Tuning a minibinder against ATP synthase subunit delta

The target is ATP synthase subunit delta from Myxococcia, or possibly one domain of it.

Target sequence: MKSASVRVARRYARAVAQLCEAGNDGALVRATLDAVVAAMQGVPDALPYLANPTVPIADRRQVVTSVLDACNAQGTARNLVLLLLDKGRIAALPTVHREFNALLDLKTGRVEGSVAAAAALGEPALARLQALLGRMVGKQVLLTSSVDPDLIGGLVVRIGNTVYDASVANQLARLRQTLTAA

Starting binder sequence: DLLLLIKAKIKKENKEEFEKVFDKMSEIAIKALINYAGSKEKIKVELEVKEDKKYYYLKLTIKKN

The predicted pose of the binder on its target:
């Protein structure tokens, strides 16, 4: 189809991608939509049935809910699929999925950083720190950790070689509070 | 019960600006619908487009029902 139908699908994909930035759940949403689309396309008549306005919406919604439950679909992914059904656009789901994956591939970037602590960080703490920093900078953060016995408590975190703005400093202060309050 | 109201008035010769504003309003509407999906608290989202000889008029309204 021409640019008009892709343009509609891109609006949904952009909205979901923006929600995934806030929630840091793009990989989960991608995996869930992979499964849902595969399930619906694996049954040749599923999408035509779900897109058919002569089929009562309650019946179509029951089928969609069953697929979503079978895929353990929750949150944003579940809500997207149900919204597309309710708006009469479920047939666009494969296109929305493809456009969403393309947006994630473009936004997938890596920024390296380092963290120094007075004592070694365990893998769970490092993973949590990487996730929080990733949400803060909007990219995948890969940290190498080191021990600096001269530190008097706390963490020293550096991300990339570039100067960050004041909003980055504020996010680091909140992160430090979260880690030290535990 | 009003959560968001955005209005725009765009000259018809500025079709690119109309499309950009319409796209942005649509994305805001979709995000709200996804965030409130399954909630007991329902929202109403309206994106209206009107025109006369000179202008497009766009209005996005989001409110609680």
């Amino acid at each position: 189809m021409k640019s008009a139908s892709v343009r509609v699908a891109r609006r949904y994909a952009r909205a979901v991608a923006q929600l995934c930035e806030a929630g840091n759940d793009g990989a989960l949403v991608r995996a869930t939509l992979d499964a849902v689309v595969a399930a619906m396309q694996g049954v040749p008549d599923a999408l035509p049935y779900l897109a058919n306005p002569t089929v009562p919406i309650a019946d179509r919604r029951q089928v969609v809910t069953s697929v979503l439950d079978a895929c353990n679909a929750q949150g944003t992914a579940r809500n997207l699929v149900l919204l597309l059904l309710d708006k009469g656009r479920i047939a666009a789901l494969p296109t929305v999925h493809r456009e969403f994956n393309a947006l994630l591939d473009l936004k997938t970037g890596r920024v390296e950083g380092s963290v120094a602590a007075a004592a070694a960080l365990g893998e769970p703490a490092l993973a949590r720190l990487q996730a929080l920093l990733g949400r803060m900078v909007g990219k995948q953060v890969l940290l190498t950790s080191s021990v600096d016995p001269d530190l008097i408590g706390g963490l020293v975190v550096r991300i990339g070689n570039t100067v960050y703005d004041a909003s980055v400093a504020n996010q680091l202060a909140r992160l430090r509070q979260t880690l030290t309050a535990a | 019960d009003l959560l968001l109201l955005i209005k725009a008035k765009i000259k018809k010769e500025n079709k690119e600006e109309f499309e950009k504003v319409f796209d942005k309003m649509s994305e805001i509407a979709i995000k709200a619908l996804i965030n409130y999906a399954g909630s007991k608290e329902k929202i109403k989202v309206e994106l209206e487009v009107k025109e006369d000889k000179k202008y497009y008029y766009l209005k996005l309204t989001i409110k609680k029902n």

Every structure and outcome here comes from computed predictions, not from measurement.

Round 1. Is it correct to say that N35R/A37Y outperforms the starting sequence in binding the target?

Prediction: Yes, by a wide margin. The binder's Ala37, in the loop after its helix, touches only target Asn79. Tyr37 also lies against target Leu82, Leu83 and Asp86 and hydrogen-bonds to Arg61 and Asp86. Binder position 35 merely grazes the target before and after. The tyrosine's ring and hydroxyl plausibly explain the gain, though neither swap is tested alone. Both enter the parent sequence, the best design so far.

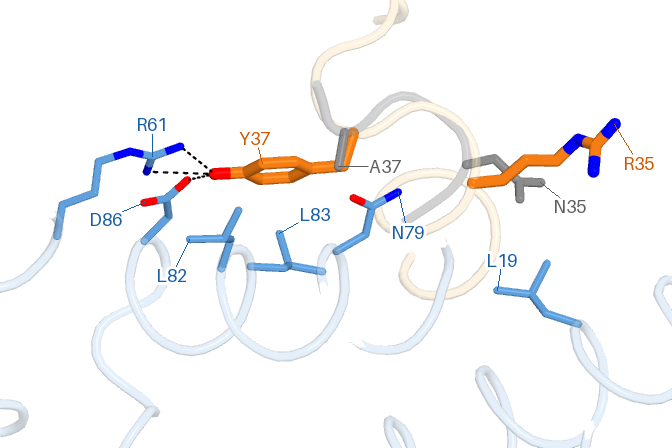
A37Y/N35R with target Leu19, Arg61, Asn79, Leu82, Leu83 and Asp86, showing old side chains in gray, new ones in orange and target residues in blue. Here and below, any dashes link polar atoms that lie close in one sampled model; the text goes by what most predictions agree on, which may be fewer bonds.

Round 2. Is E19D/K24F likely to be harmful to binding?

Prediction: Yes, likely harmful. On the binder helix, Asp19 keeps the salt bridge that Glu19 makes with target Arg7, and position 24 has no lasting target contact as lysine or phenylalanine. The contacts do not explain the drop, and the parent sequence stays.

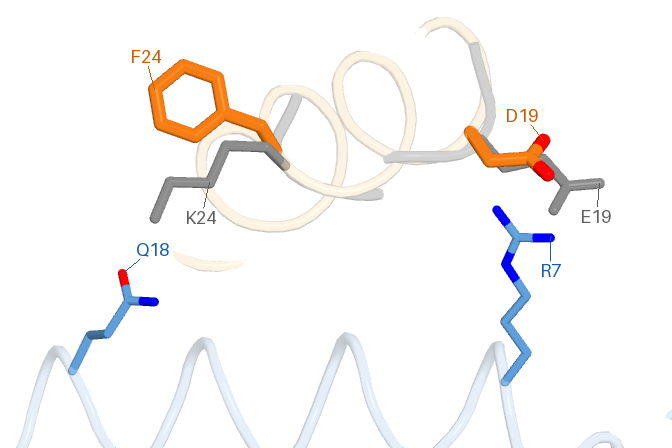
E19D/K24F with target Arg7 and Gln18.

Round 3. Before I put R35E/Y37W on the order sheet, does it hurt binding?

Prediction: Yes, modelled binding suffers. The binder's Trp37 covers the same target patch as Tyr37 but loses the hydrogen bonds to target Arg61 and Asp86. Binder Glu35 settles against target Leu19, which the arginine only brushes. A large ring alone may not be enough at 37, although the charge reversal at 35 could also contribute. Neither swap is kept.

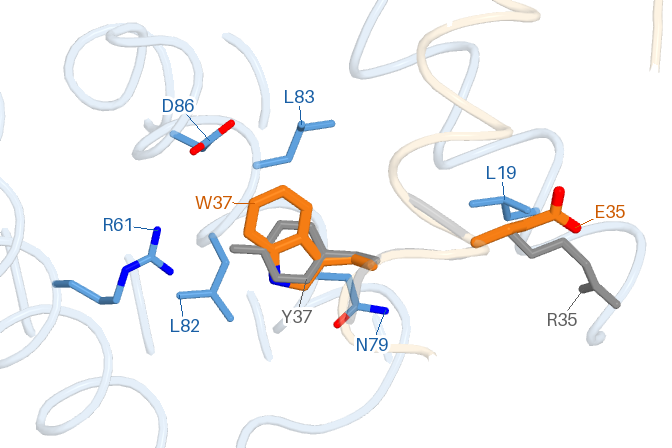
Y37W/R35E with target Leu19, Arg61, Asn79, Leu82, Leu83 and Asp86.

Round 4. Is A8I/K31R/Y37L expected to increase affinity for the target?

Prediction: No; a large decrease is expected. The binder's Leu37 holds on to target Asn79 and Leu82 but gives up the tyrosine's contacts with Arg61, Leu83 and Asp86. On the binder helix, Arg31 adds target Ala15 and Gln18 to the lysine's Leu19 contact, while binder strand position 8 stays out of the interface. The loss at 37 seems the likeliest cause. The parent sequence is unchanged.

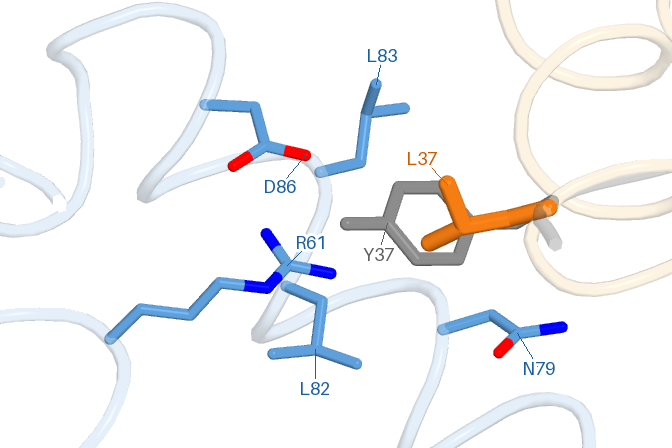
Y37L with target Arg61, Asn79, Leu82, Leu83 and Asp86.

Round 5. Is it correct to say that I6E/I28D outperforms the parent sequence?

Prediction: Yes, it is predicted to bind better. Binder positions 6, on the first strand, and 28, on the helix, make no stable target contact before or after. Elsewhere, binder Lys31 gains packing against target Ala15 and Gln18, and binder Ser26 eases away from target Arg11. Extra negative charge may suit this arginine-rich site, but no direct contact explains the gain. Both swaps are carried forward.

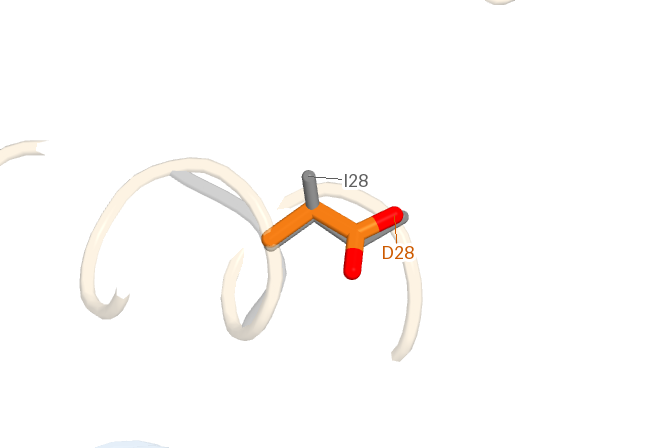
I28D, with no target residue near enough to draw.

Round 6. Is K31S/Y37L likely to be harmful to binding?

Prediction: Yes, likely very harmful. Like the lysine, the binder's Ser31 touches target Leu19 and hydrogen-bonds to Gln18, and it trades packing on target Ala15 for a hydrogen bond to that residue's backbone. Binder Leu37 again loses target Arg61, Leu83 and Asp86, which points toward the missing tyrosine without clearing the serine. Both swaps are dropped.

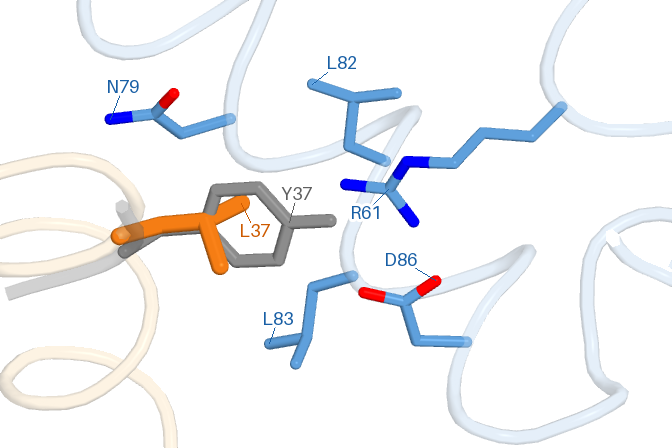
Y37L beside target Arg61, Asn79, Leu82, Leu83 and Asp86.

Round 7. Before I order S26E/I30F/K31G, does it hurt binding?

Prediction: Yes, predicted binding suffers badly. On the binder helix, Glu26 forms a salt bridge with target Arg11, which Ser26 only skims. However, binder Phe30 loses the isoleucine's contact with target Ala15, and binder Gly31 loses the hydrogen bond to target Gln18. The bridge from binder Glu19 to target Arg7 also disappears. The bulky ring may fit poorly, and glycine may loosen the helix. The parent sequence stands.

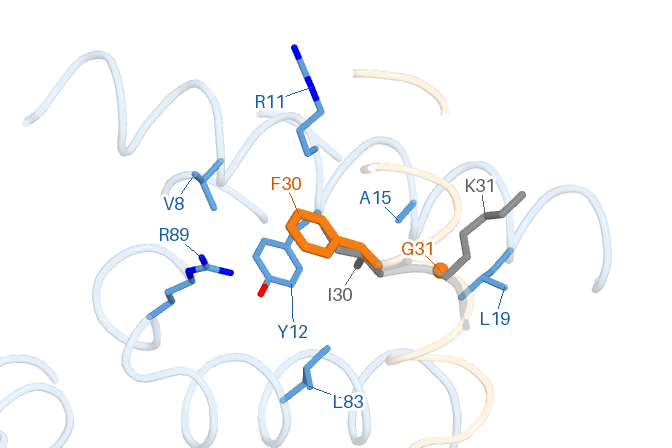
I30F/K31G with target residues including Arg11, Tyr12, Ala15 and Leu19.

Round 8. Is F22L/D23L/K31H expected to increase affinity?

Prediction: No; a large decrease is expected. In the parent sequence, Phe22 rests on target Arg11, binder Asp23 pairs with target Arg7 and Arg11, and binder Lys31 hydrogen-bonds to target Gln18. The variant cannot be placed reliably on the target, so its contacts are unknown. Removing an acid that serves two arginines is a plausible cause, but the swaps cannot be separated. None is kept.

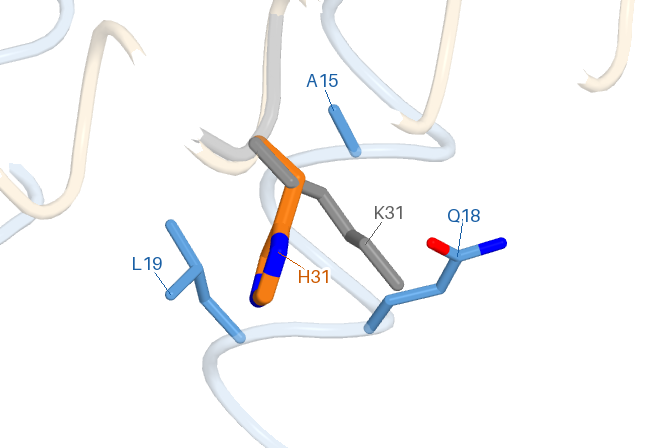
K31H with target Ala15, Gln18 and Leu19.

Round 9. Is it correct to say that F18Y/S26D/K63E outperforms the parent sequence?

Prediction: Yes, its computed binding is better. The binder's Asp26 turns the serine's glancing contact with target Arg11 into close packing and a salt bridge. Binder Asp23 also nestles against that arginine as binder Phe22 draws back. Binder positions 18, on the helix, and 63, on the third strand, remain outside the interface. The bridge is a reasonable explanation, provided the similar one in round 7 is outweighed by the other swaps there. All three join the parent sequence.

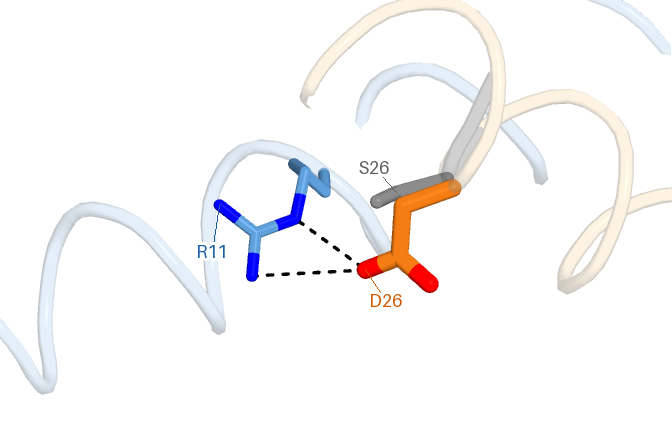
S26D with target Arg11.

Round 10. Is K31R/Y37L/E51K likely to be harmful to binding?

Prediction: Yes, likely very harmful. The binder's Arg31 keeps the lysine's contacts and adds target Ala15, while binder position 51, on the second strand, engages nothing on the target either way. Binder Leu37 makes a backbone hydrogen bond with target Asn79 but lacks the tyrosine's bonds to target Arg61 and Asp86. That loss is again the chief suspect, though Y37L has come with a swap at 31 each time. Nothing is carried forward.

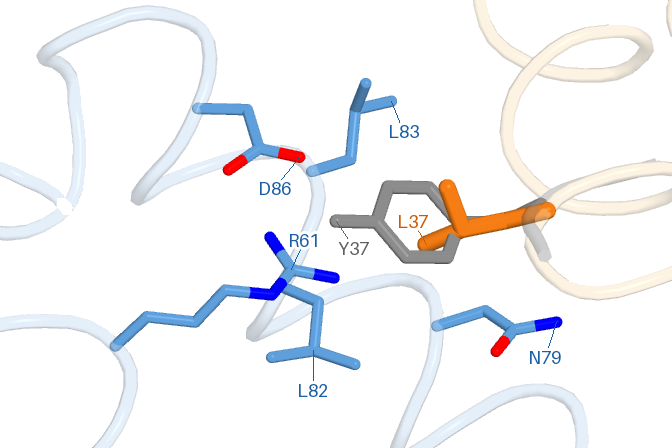
Y37L among target Arg61, Asn79, Leu82, Leu83 and Asp86.

Round 11. Before F22Y/E27A goes on the order sheet, does it hurt binding?

Prediction: Yes, modelled binding falls sharply. Glu27, midway along the binder helix, lies against target Arg11 and forms a salt bridge with Arg14. Binder Ala27 retains only packing against target Arg14. Binder position 22 hardly reaches target Arg11 with either ring, so the lost charge pair is the likelier cause. The parent sequence stays.

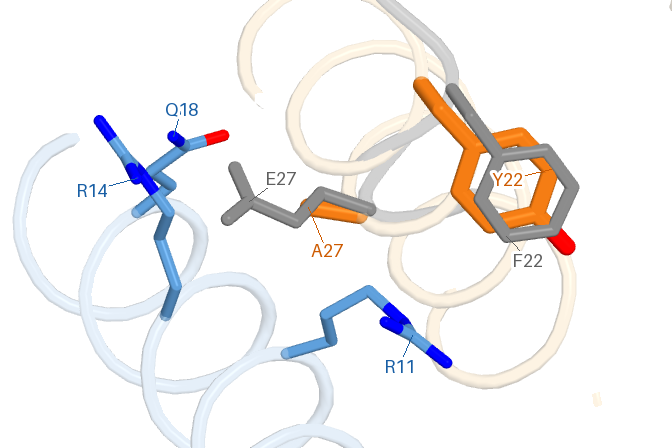
E27A/F22Y with target Arg11, Arg14 and Gln18.

Round 12. Is D1Q/K54D expected to increase affinity?

Prediction: No; essentially no change is expected. Binder position 1 opens the first strand and position 54 sits in a loop. Neither holds a target contact before or after, which fits the neutral result. The swaps are not adopted.

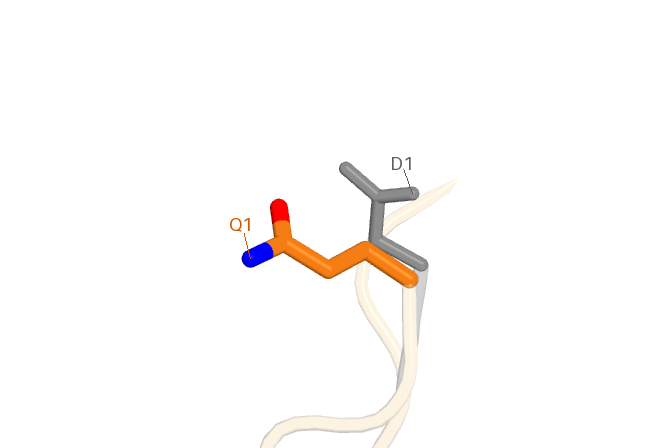
D1Q, with no target residue close enough to show.

Round 13. Is it correct to say that E27Y/D28A outperforms the parent sequence?

Prediction: No, it is predicted to fall far short. The binder's Tyr27 lies against target Arg14 and Ala15 and hydrogen-bonds to Gln18, but cannot make the glutamate's salt bridge. Binder Ala28 loses the aspartate's faint contact with target Gln18. The new contacts apparently fail to make up for removing two acids near a basic surface. Both swaps are set aside.

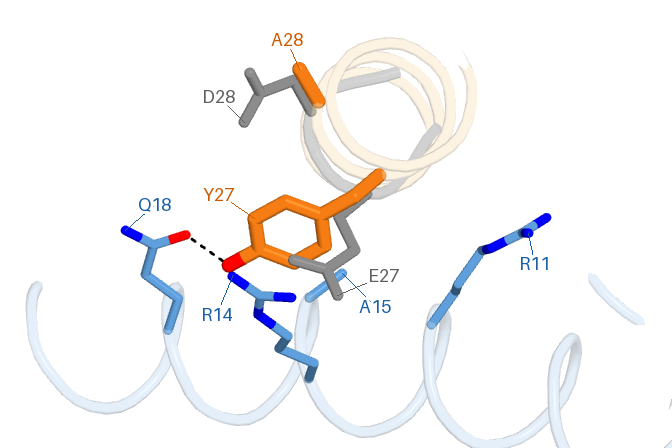
E27Y/D28A with target Arg11, Arg14, Ala15 and Gln18.

Round 14. Is E27Q/K31W likely to be harmful to binding?

Prediction: Yes, likely very harmful. The binder's Gln27, similar to glutamate in size but uncharged, hydrogen-bonds to target Gln18 and touches Arg14 without a salt bridge. Binder Trp31 still meets target Gln18 and Leu19 but loses the lysine's hydrogen bond. Three replacements now suggest that the charge at 27 matters, though each comes with a second swap. The parent sequence is retained.

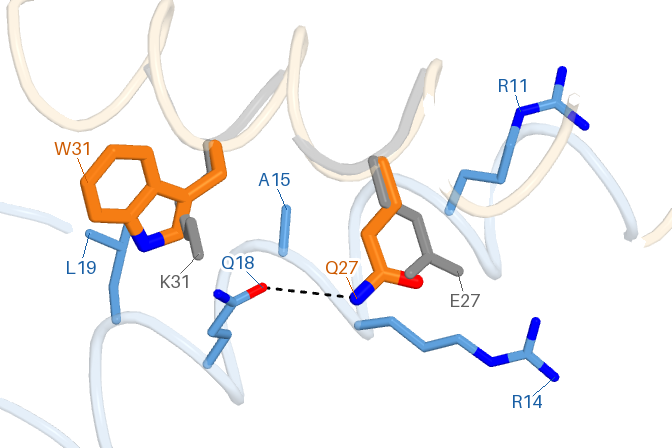
E27Q/K31W with target Arg11, Arg14, Ala15, Gln18 and Leu19.

Round 15. Before I order I30V/I34W/Y37N, does it hurt binding?

Prediction: Yes, predicted binding suffers greatly. In the parent sequence, Ile30 fits against target Arg11, Tyr12 and Ala15, binder Ile34 against target Leu19, Thr76 and Leu80, and binder Tyr37 bonds to target Arg61 and Asp86. No trustworthy bound arrangement emerges for the variant. Valine may be too small, tryptophan too bulky or asparagine too short, but their effects cannot be told apart. None is kept.

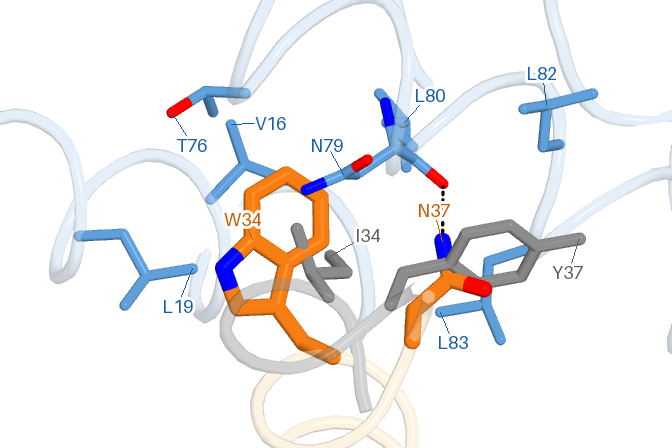
I34W/Y37N with target residues including Leu19, Thr76, Asn79, Leu80 and Leu83.

The best design overall comes from round 9. It carries I6E/F18Y/S26D/I28D/N35R/A37Y/K63E and is predicted to bind far better than the start, with a confidently modelled interface.

Final binder sequence: DLLLLEKAKIKKENKEEYEKVFDKMDEDAIKALIRYYGSKEKIKVELEVKEDKKYYYLKLTIEKN

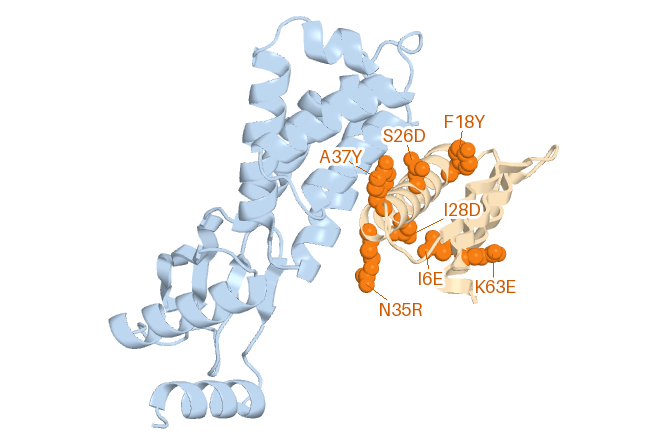
The final complex, with the target in pale blue, the binder in pale orange and side chains that differ from the start as orange spheres.

The predictions favor a binder helix that presents acids to the target's arginines: Glu19 to target Arg7, Asp23 to target Arg7 and Arg11, Asp26 to target Arg11, and Glu27 to target Arg14. Further along, they favor medium-sized aliphatic side chains, with binder Ile30 over target Tyr12 and Ala15, binder Leu33 on target Leu83, and binder Ile34 among target Leu19, Thr76 and Leu80. The binder's Lys31 and Arg35 lay their long side chains against target Leu19, and the lysine also hydrogen-bonds to target Gln18. At binder position 37 they favor tyrosine, which both covers target Leu82 and Leu83 and hydrogen-bonds to target Arg61 and Asp86.

The predictions disfavor designs that remove the acid at binder position 23 or 27, replace Tyr37, put large rings at 30 or 34, or put glycine at 31. Every round combines swaps, so these preferences are inferences, best supported for the binder's Glu27 and Tyr37.